# Shaping a nanobody against a Klebsiella glycosyltransferase

Our target is a family 32 glycosyltransferase from Klebsiella pneumoniae, possibly just one domain of it. The site comprises a helical stretch, a short loop and the strand that follows.

The target sequence: MIPKIIHCIWLGGRELPALERKCIESWSIYNPDYKVIIWDEKNLVINDPEYNSAYEKKQWAYCADLARMKILYEYGGFYLDTDMEAIASFDNLLSYSFFAGKEDDEMINGAILGAEKDMNLYFLFMKK

Our starting nanobody: QVQLVESGGGLVQAGGSLRLSCAASGSISNLLFMGWYRQAPGKQRELVAAISSSGRIVYADSVKGRFTISRDNAKNTVYLQMNSLKPGDTAVYYCNLFLLRGGIILAYWGQGTQVTVSS

Folding the sequences together gives this model.
């Protein structure tokens, strides 16, 4: 079962813009019993030279790609980019062990990742 | 350290009205939204209405046009005006409040208040 946790990543130190804040609010409005974690420099610890190099070069999208795999491996749950708005509950997705949806219009506008804890997802992204 | 006190529930005939109130107290900072959710026996809890700190409002389709959510920001109090009540609105109504702190969204829930709509 996928745990009731929603993860997103916001790096670079800027305050969350209004549109991203609206999207994050929607996650809790439709999933009020899920834990929501916004990962930033204060709470994200990654001991990976590739990540550290990308961070020093301010390659935020690449940092997020690397970090989300490690976060899902460690905790499981759902990962969403901060510009993804929820329009329904994720409860019917909890029975999966893993899924990746870019066109799941029933519950979210755009891509979503869901995984059980301890799943190695690197091969799925490396093939793309 | 956040407490929510709900009031206004009760028994009402179909077609009637009720007004729910929910007052939040304690350490409230960086409010995301306050909302009302309901749970009928044997069913999952569902969204009724939510109002964000910026004033954006969301309603469940089943209550649009009949229910109105509003907020008094100075008092951290949210209201739900329920008109044209139907037996299907019978449920325990829960107030909640969500805060953003330290990269984590914290949820606080009230005890719930029973609303019963008789035919």
């Amino acid at each position: 079962m996928i745990p009731k946790i929603i993860h997103c990543i916001w790096l670079g130190g800027r305050e969350l813009p209004a549109l991203e804040r609206k999207c994050i609010e929607s996650w809790s409005i439709y999933n009020p019993d899920y834990k929501v974690i916004i990962w930033d420099e204060k709470n994200l610890v990654i001991n990976d030279p590739e990540y550290n190099s990308a961070y020093e070069k301010k390659q935020w999208a690449y940092c997020a790609d690397l970090a989300r795999m490690k976060i899902l491996y460690e905790y499981g749950g759902f990962y969403l980019d901060t510009d993804m708005e929820a329009i329904a509950s994720f409860d019917n997705l909890l029975s999966y062990s893993f899924f990746a949806g870019k066109e799941d219009d029933e519950m979210i506008n755009g891509a979503i990742l869901g995984a059980e804890k301890d799943m190695n997802l690197y091969f799925l992204f490396m093939k793309k | 350290q956040v407490q929510l006190v709900e009031s206004g529930g009760g028994l009402v005939q179909a077609g009637g009205s009720l007004r729910l109130s929910c007052a939040a107290s304690g350490s409230i900072s960086n409010l995301l939204f306050m909302g009302w959710y309901r749970q009928a026996p044997g069913k999952q809890r569902e969204l009724v209405a939510a109002i964000s700190s910026s004033g954006r409002i969301v309603y469940a389709d089943s209550v649009k046009g009949r229910f109105t959510i509003s907020r008094d920001n100075a008092k951290n109090t949210v209201y739900l005006q329920m008109n044209s009540l139907k037996p299907g609105d019978t449920a325990v109504y829960y107030c909640n409040l969500f805060l953003l702190r330290g990269g984590i969204i914290l949820a606080y829930w009230g005890q719930g208040t029973q609303v019963t709509v008789s035919s």

Numbering runs sequentially along each chain. All structures and binding effects here are computed, not measured, and may be mistaken.

At the outset, the binder's CDR1 and CDR2 face the helix, from target Arg21 to Ile29. Its framework covers target Ile29, Tyr30 and Pro32, and CDR3 pairs backbone to backbone with target Val36 and Ile38. Each step modifies the best design so far, which we call the template.

## Step 1: asparagine in place of Leu32, leucine in place of Phe33, tryptophan in place of Phe98, histidine in place of Gly103

Predicted affinity is much lower, so we keep the template. Binder Leu32 rests against target Arg21 and Glu25, whereas asparagine finds no lasting partner. Leu33 trades target Ser28 for Glu25, and Trp98 keeps phenylalanine's partners. His103 adds contacts with target Ile38, Asp40, Lys42 and Asn43, but the lost helix packing may outweigh them.

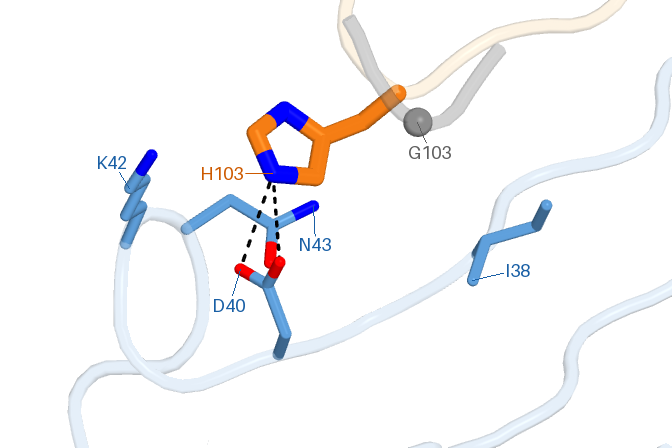
Histidine in place of Gly103 near target Ile38, Asp40, Lys42 and Asn43, with the old side chain gray, the new orange and the target blue. Dashes in these pictures mark polar contacts in a single prediction; the text follows the consensus of the predictions, so the two can differ.

## Step 2: arginine in place of Ser54, asparagine in place of Leu106

This pair is expected to enhance affinity and becomes the template. Serine has no stable contact, while Arg54 lies against target Arg21, so packing may offset the repulsion between like charges. Binder position 106 has no steady partner before or after, and we cannot separate the two effects.

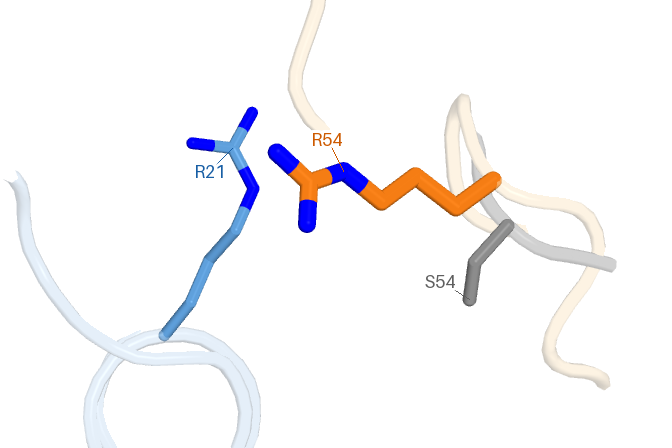
Arginine in place of Ser54, beside target Arg21.

## Step 3: tyrosine in place of Ser52 and of Arg56

Predicted affinity decreases, and the template stands. Tyr52 covers target Lys22, Glu25 and Ile29, where serine only grazes Glu25. Tyr56 still meets target Lys22 but cannot form arginine's salt bridge to Glu25, a plausible source of the loss.

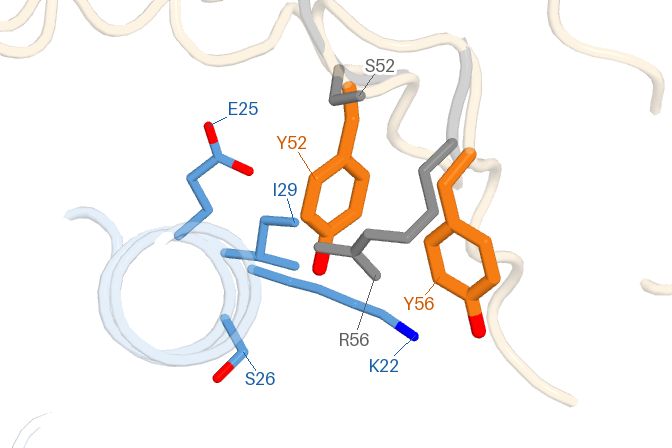
Tyrosines in place of Ser52 and Arg56, near target Lys22, Glu25 and Ile29.

## Step 4: methionine in place of Phe33, glycine in place of Arg54, alanine in place of Leu100, histidine in place of Ile105

We expect a weaker binder and set it aside. Met33 keeps phenylalanine's partners, and His105 adds target Ile38 to its contact with Val36. However, Gly54 loses target Arg21 and Ala100 loses Ile38, so shortening these side chains may be costly.

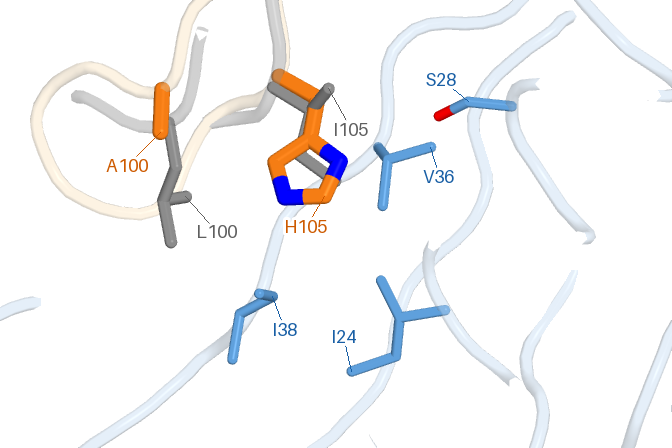
Histidine in place of Ile105 and alanine in place of Leu100, near target Val36 and Ile38.

## Step 5: aspartate in place of Phe33, valine in place of Gly103

Predicted affinity falls sharply, and neither replacement is kept. The complex cannot be modelled reliably. In the template, binder Phe33 covers target Glu25, Ser28 and Ile29, and an acid seems ill suited between a glutamate and an isoleucine. Valine might also hinder the backbone pairing of binder position 103 with target Ile38.

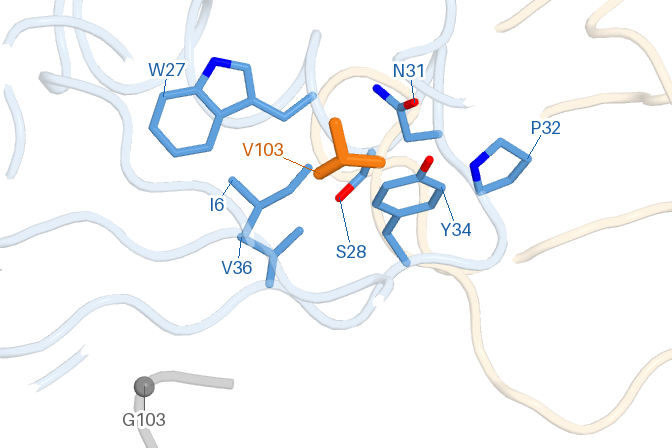
Valine in place of Gly103, laid onto the template's pose, with target Trp27, Ser28, Pro32 and Val36 among the residues drawn.

## Step 6: aspartate in place of Phe98

This replacement alone is expected to reduce affinity greatly, and we discard it. Again, no trustworthy pose emerges. Phenylalanine sits on target Ser28 and Pro32, so a short, charged side chain probably sacrifices packing and is costly to shield from water.

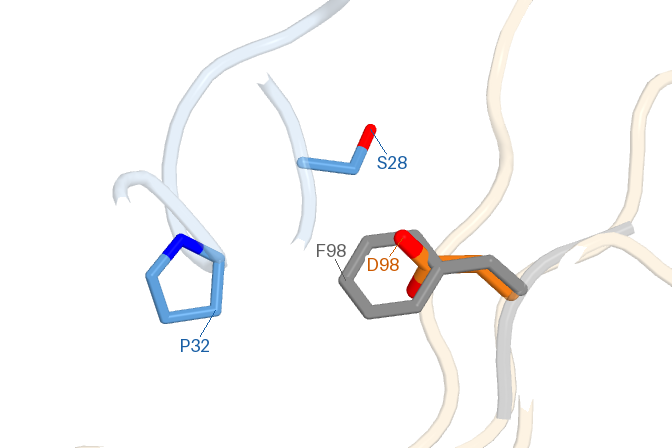
Aspartate in place of Phe98, laid onto the template's pose by target Ser28 and Pro32.

## Step 7: methionine in place of Phe98

Predicted affinity is essentially unchanged, and phenylalanine stays. Methionine holds on to target Pro32 but leaves Ser28, which binder Ile105 now touches. Apparently, an uncharged side chain can serve here without a ring.

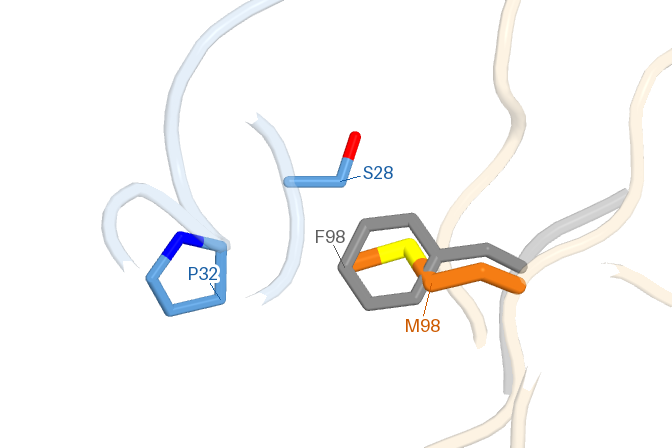
Methionine in place of Phe98, near target Ser28 and Pro32.

## Step 8: leucine in place of Phe33

Predicted affinity increases, giving us a new template. Leucine keeps target Glu25 and Ile29 and gives up Ser28. The smaller hydrophobic side chain may fit the helix better, although the contacts alone do not explain the gain. Notice that this same replacement belongs to the losing combination in step 1.

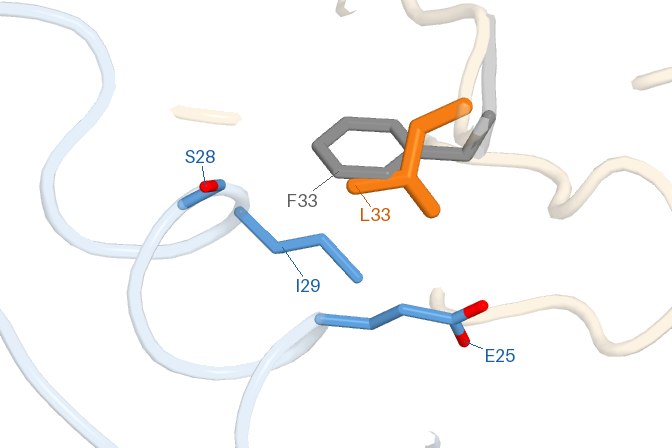
Leucine in place of Phe33, by target Glu25, Ser28 and Ile29.

## Step 9: leucine in place of Ala50 and of Val58, aspartate in place of Ser52, isoleucine in place of Leu100

The variant is expected to be a weaker binder and is dropped. Both leucines touch target Ile29, which Ala50 already covers, and Ile100 loosens the contact with target Ile38. Asp52 brings negative charge near target Glu25, and binder Arg56 loses its salt bridge there, suggesting an electrostatic penalty.

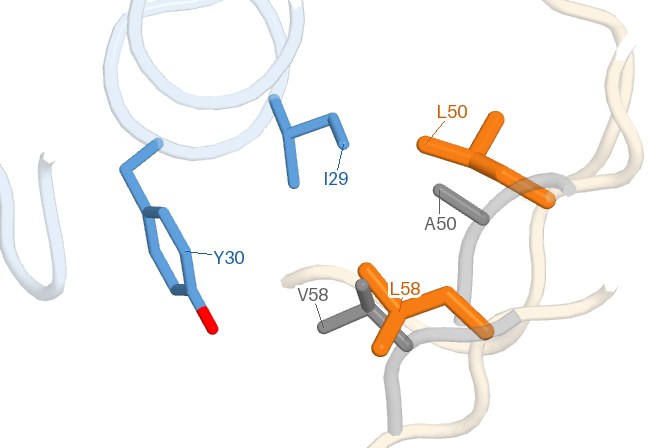
Leucines in place of Val58 and Ala50, near target Ile29 and Tyr30.

## Step 10: glutamate in place of Arg54, histidine in place of Phe98, asparagine in place of Leu100, glycine in place of Ala107

Predicted affinity is higher, and all four enter the template. Glu54 turns a like-charge encounter with target Arg21 into a salt bridge, despite lying near target Glu25. His98 preserves the packing on target Ser28 and Pro32 and adds a hydrogen bond to the proline's backbone. Asn100 only brushes target Ile38, and Gly107, like alanine, hardly reaches Pro32. Binder Trp109 also gains a hydrogen bond to target Asp33. The new polar interactions are likely contributors, though none is tested alone.

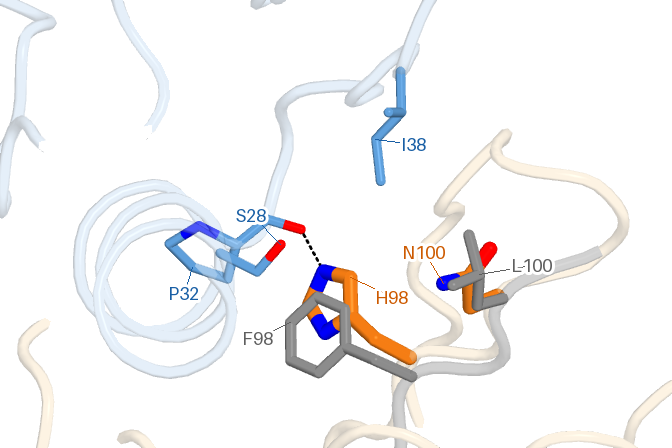
Histidine in place of Phe98 and asparagine in place of Leu100, with target Ser28, Pro32 and Ile38.

## Step 11: glutamine in place of Arg56, arginine in place of Ile105

Together these are expected to reduce affinity, so the template remains. Gln56 touches target Lys22 but forfeits the salt bridge to Glu25. Arg105 keeps the backbone hydrogen bond to target Val36 without isoleucine's packing. Either loss could matter.

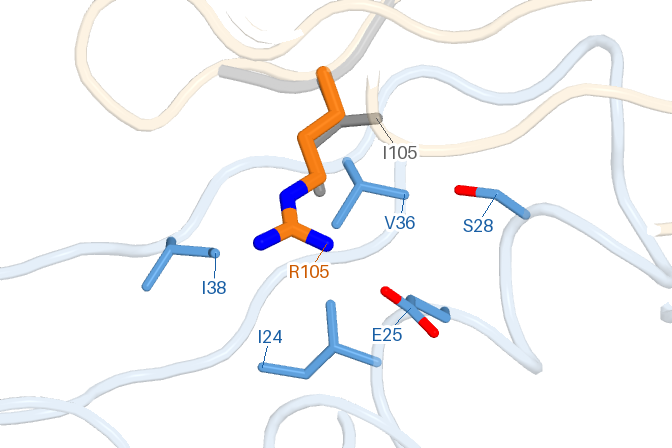
Arginine in place of Ile105, near target Ile24, Val36 and Ile38.

## Step 12: alanine in place of Ile105

Predicted affinity is lower, and we retain isoleucine. The backbone bond to target Val36 survives, but alanine no longer packs against that residue. This single replacement suggests that hydrophobic bulk matters on top of strand pairing.

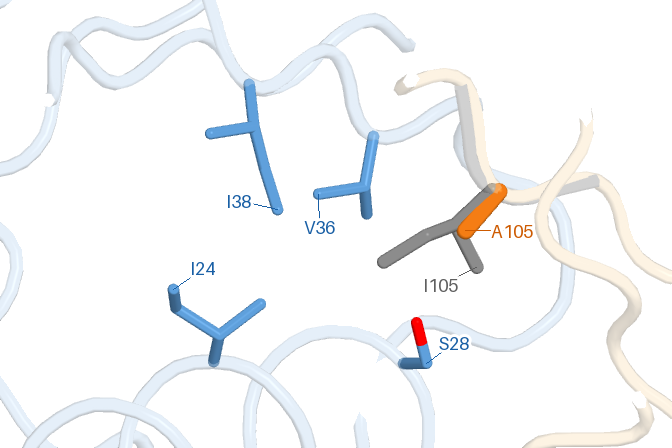
Alanine in place of Ile105, near target Ile24, Val36 and Ile38.

## Step 13: glutamate in place of Leu33, tyrosine in place of Arg56, isoleucine in place of Asn96, glutamine in place of Asn106

We expect a far weaker binder and keep the template. With no dependable pose, we can only reason from the old contacts. The asparagines merely skim the target, whereas Glu33 would put an acid by target Glu25 and Ile29, and Tyr56 would remove the salt bridge.

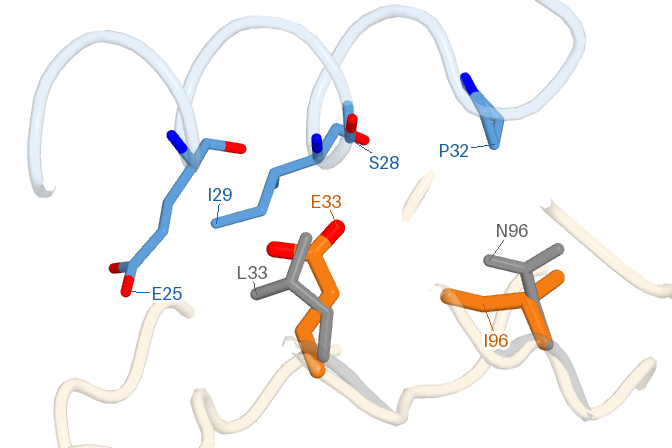
Glutamate in place of Leu33 and isoleucine in place of Asn96, laid onto the template's pose near target Glu25, Ile29 and Pro32.

## Step 14: threonine in place of Leu33, alanine in place of Ser52, valine in place of Gly103, leucine in place of Ile105

Predicted affinity decreases steeply, and nothing carries forward. Thr33 loses target Ser28, which leucine touches in the current template, and Ala52 still only grazes Glu25. Val103 and Leu105 maintain the strand pairing, with valine reaching target Asn43. Binder Ser53 gains hydrogen bonds to target Glu25 as Arg56 loses its salt bridge. These modest shifts do not clearly explain so large a drop.

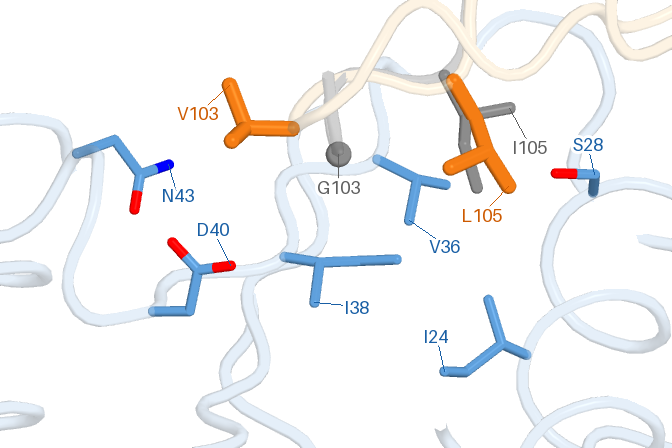
Leucine in place of Ile105 and valine in place of Gly103, with target Val36, Ile38 and Asn43.

## Step 15: glutamine in place of Asn96, threonine in place of Gly103

Here predicted affinity decreases, leaving the template as it is. Gln96 turns a marginal contact with target Pro32 into packing and a hydrogen bond. Thr103 keeps its backbone bond to target Ile38 and adds Asn43. Binder Arg56 now lies near the like charge of target Lys22, but the contacts offer no clear explanation.

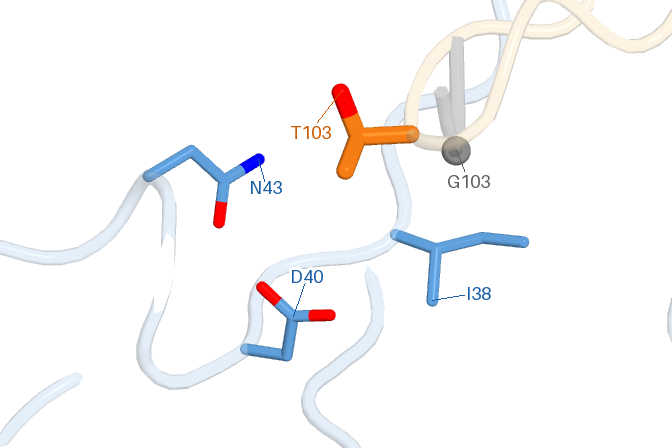
Threonine in place of Gly103, near target Ile38, Asp40 and Asn43.

## Step 16: arginine in place of Leu32, threonine in place of Arg56, glutamate in place of Val58, proline in place of Ile105

This set is expected to reduce affinity severely and is rejected. Its pose is uncertain. Proline lacks the amide hydrogen used in strand pairing, which could disrupt the link to target Val36. Thr56 cannot form the salt bridge to target Glu25, Arg32 displaces a leucine resting on that residue, and Glu58 would bring charge near target Ile29 and Tyr30.

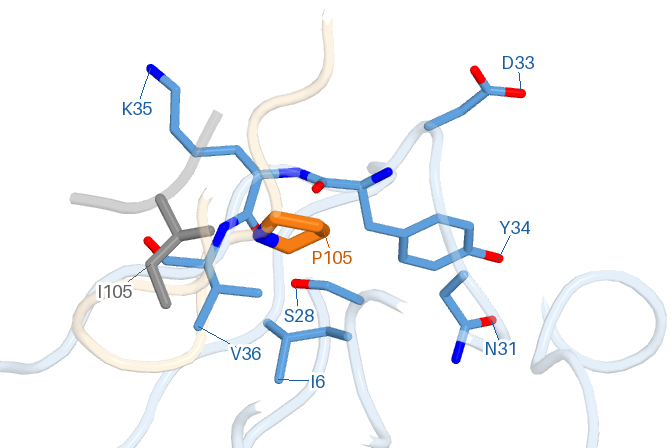
Proline in place of Ile105, laid onto the template's pose near target Tyr34, Lys35 and Val36.

## What this target wants

The best design comes from step 10, and its predicted affinity is much higher than at the start, with a confidently modelled interface. It carries Leu33, Glu54, His98, Asn100, Asn106 and Gly107.

Its sequence: QVQLVESGGGLVQAGGSLRLSCAASGSISNLLLMGWYRQAPGKQRELVAAISSEGRIVYADSVKGRFTISRDNAKNTVYLQMNSLKPGDTAVYYCNLHLNRGGIINGYWGQGTQVTVSS

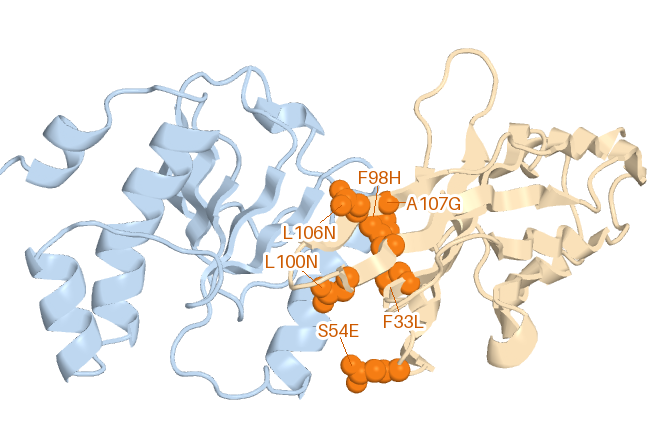
The final complex, with the target pale blue, the binder pale orange and side chains that differ from the start as orange spheres.

Along the helix, the predictions favor leucine at binder position 33, against target Glu25, Ser28 and Ile29. With less direct evidence, they favor keeping Leu32 and pairing charges: binder Glu54 with target Arg21, and binder Arg56 with target Glu25.

Over target Pro32, binder position 98 appears to need a sizeable, uncharged side chain, with histidine offering a hydrogen bond too. The framework residues Tyr37, Arg45, Leu47 and Trp109, never varied here, complete the contacts from target Ile29 to Asp33.

Along the strand, the predictions favor backbone pairing with target Val36 and Ile38, supported by hydrophobic Ile105 in the binder. Every variant lacking binder Gly103 or Arg56 has lower predicted affinity, though always alongside other replacements.

The predictions argue against aspartate at binder position 98 and alanine at 105 and, more tentatively, against acids at 33 or 52 and proline in the pairing strand.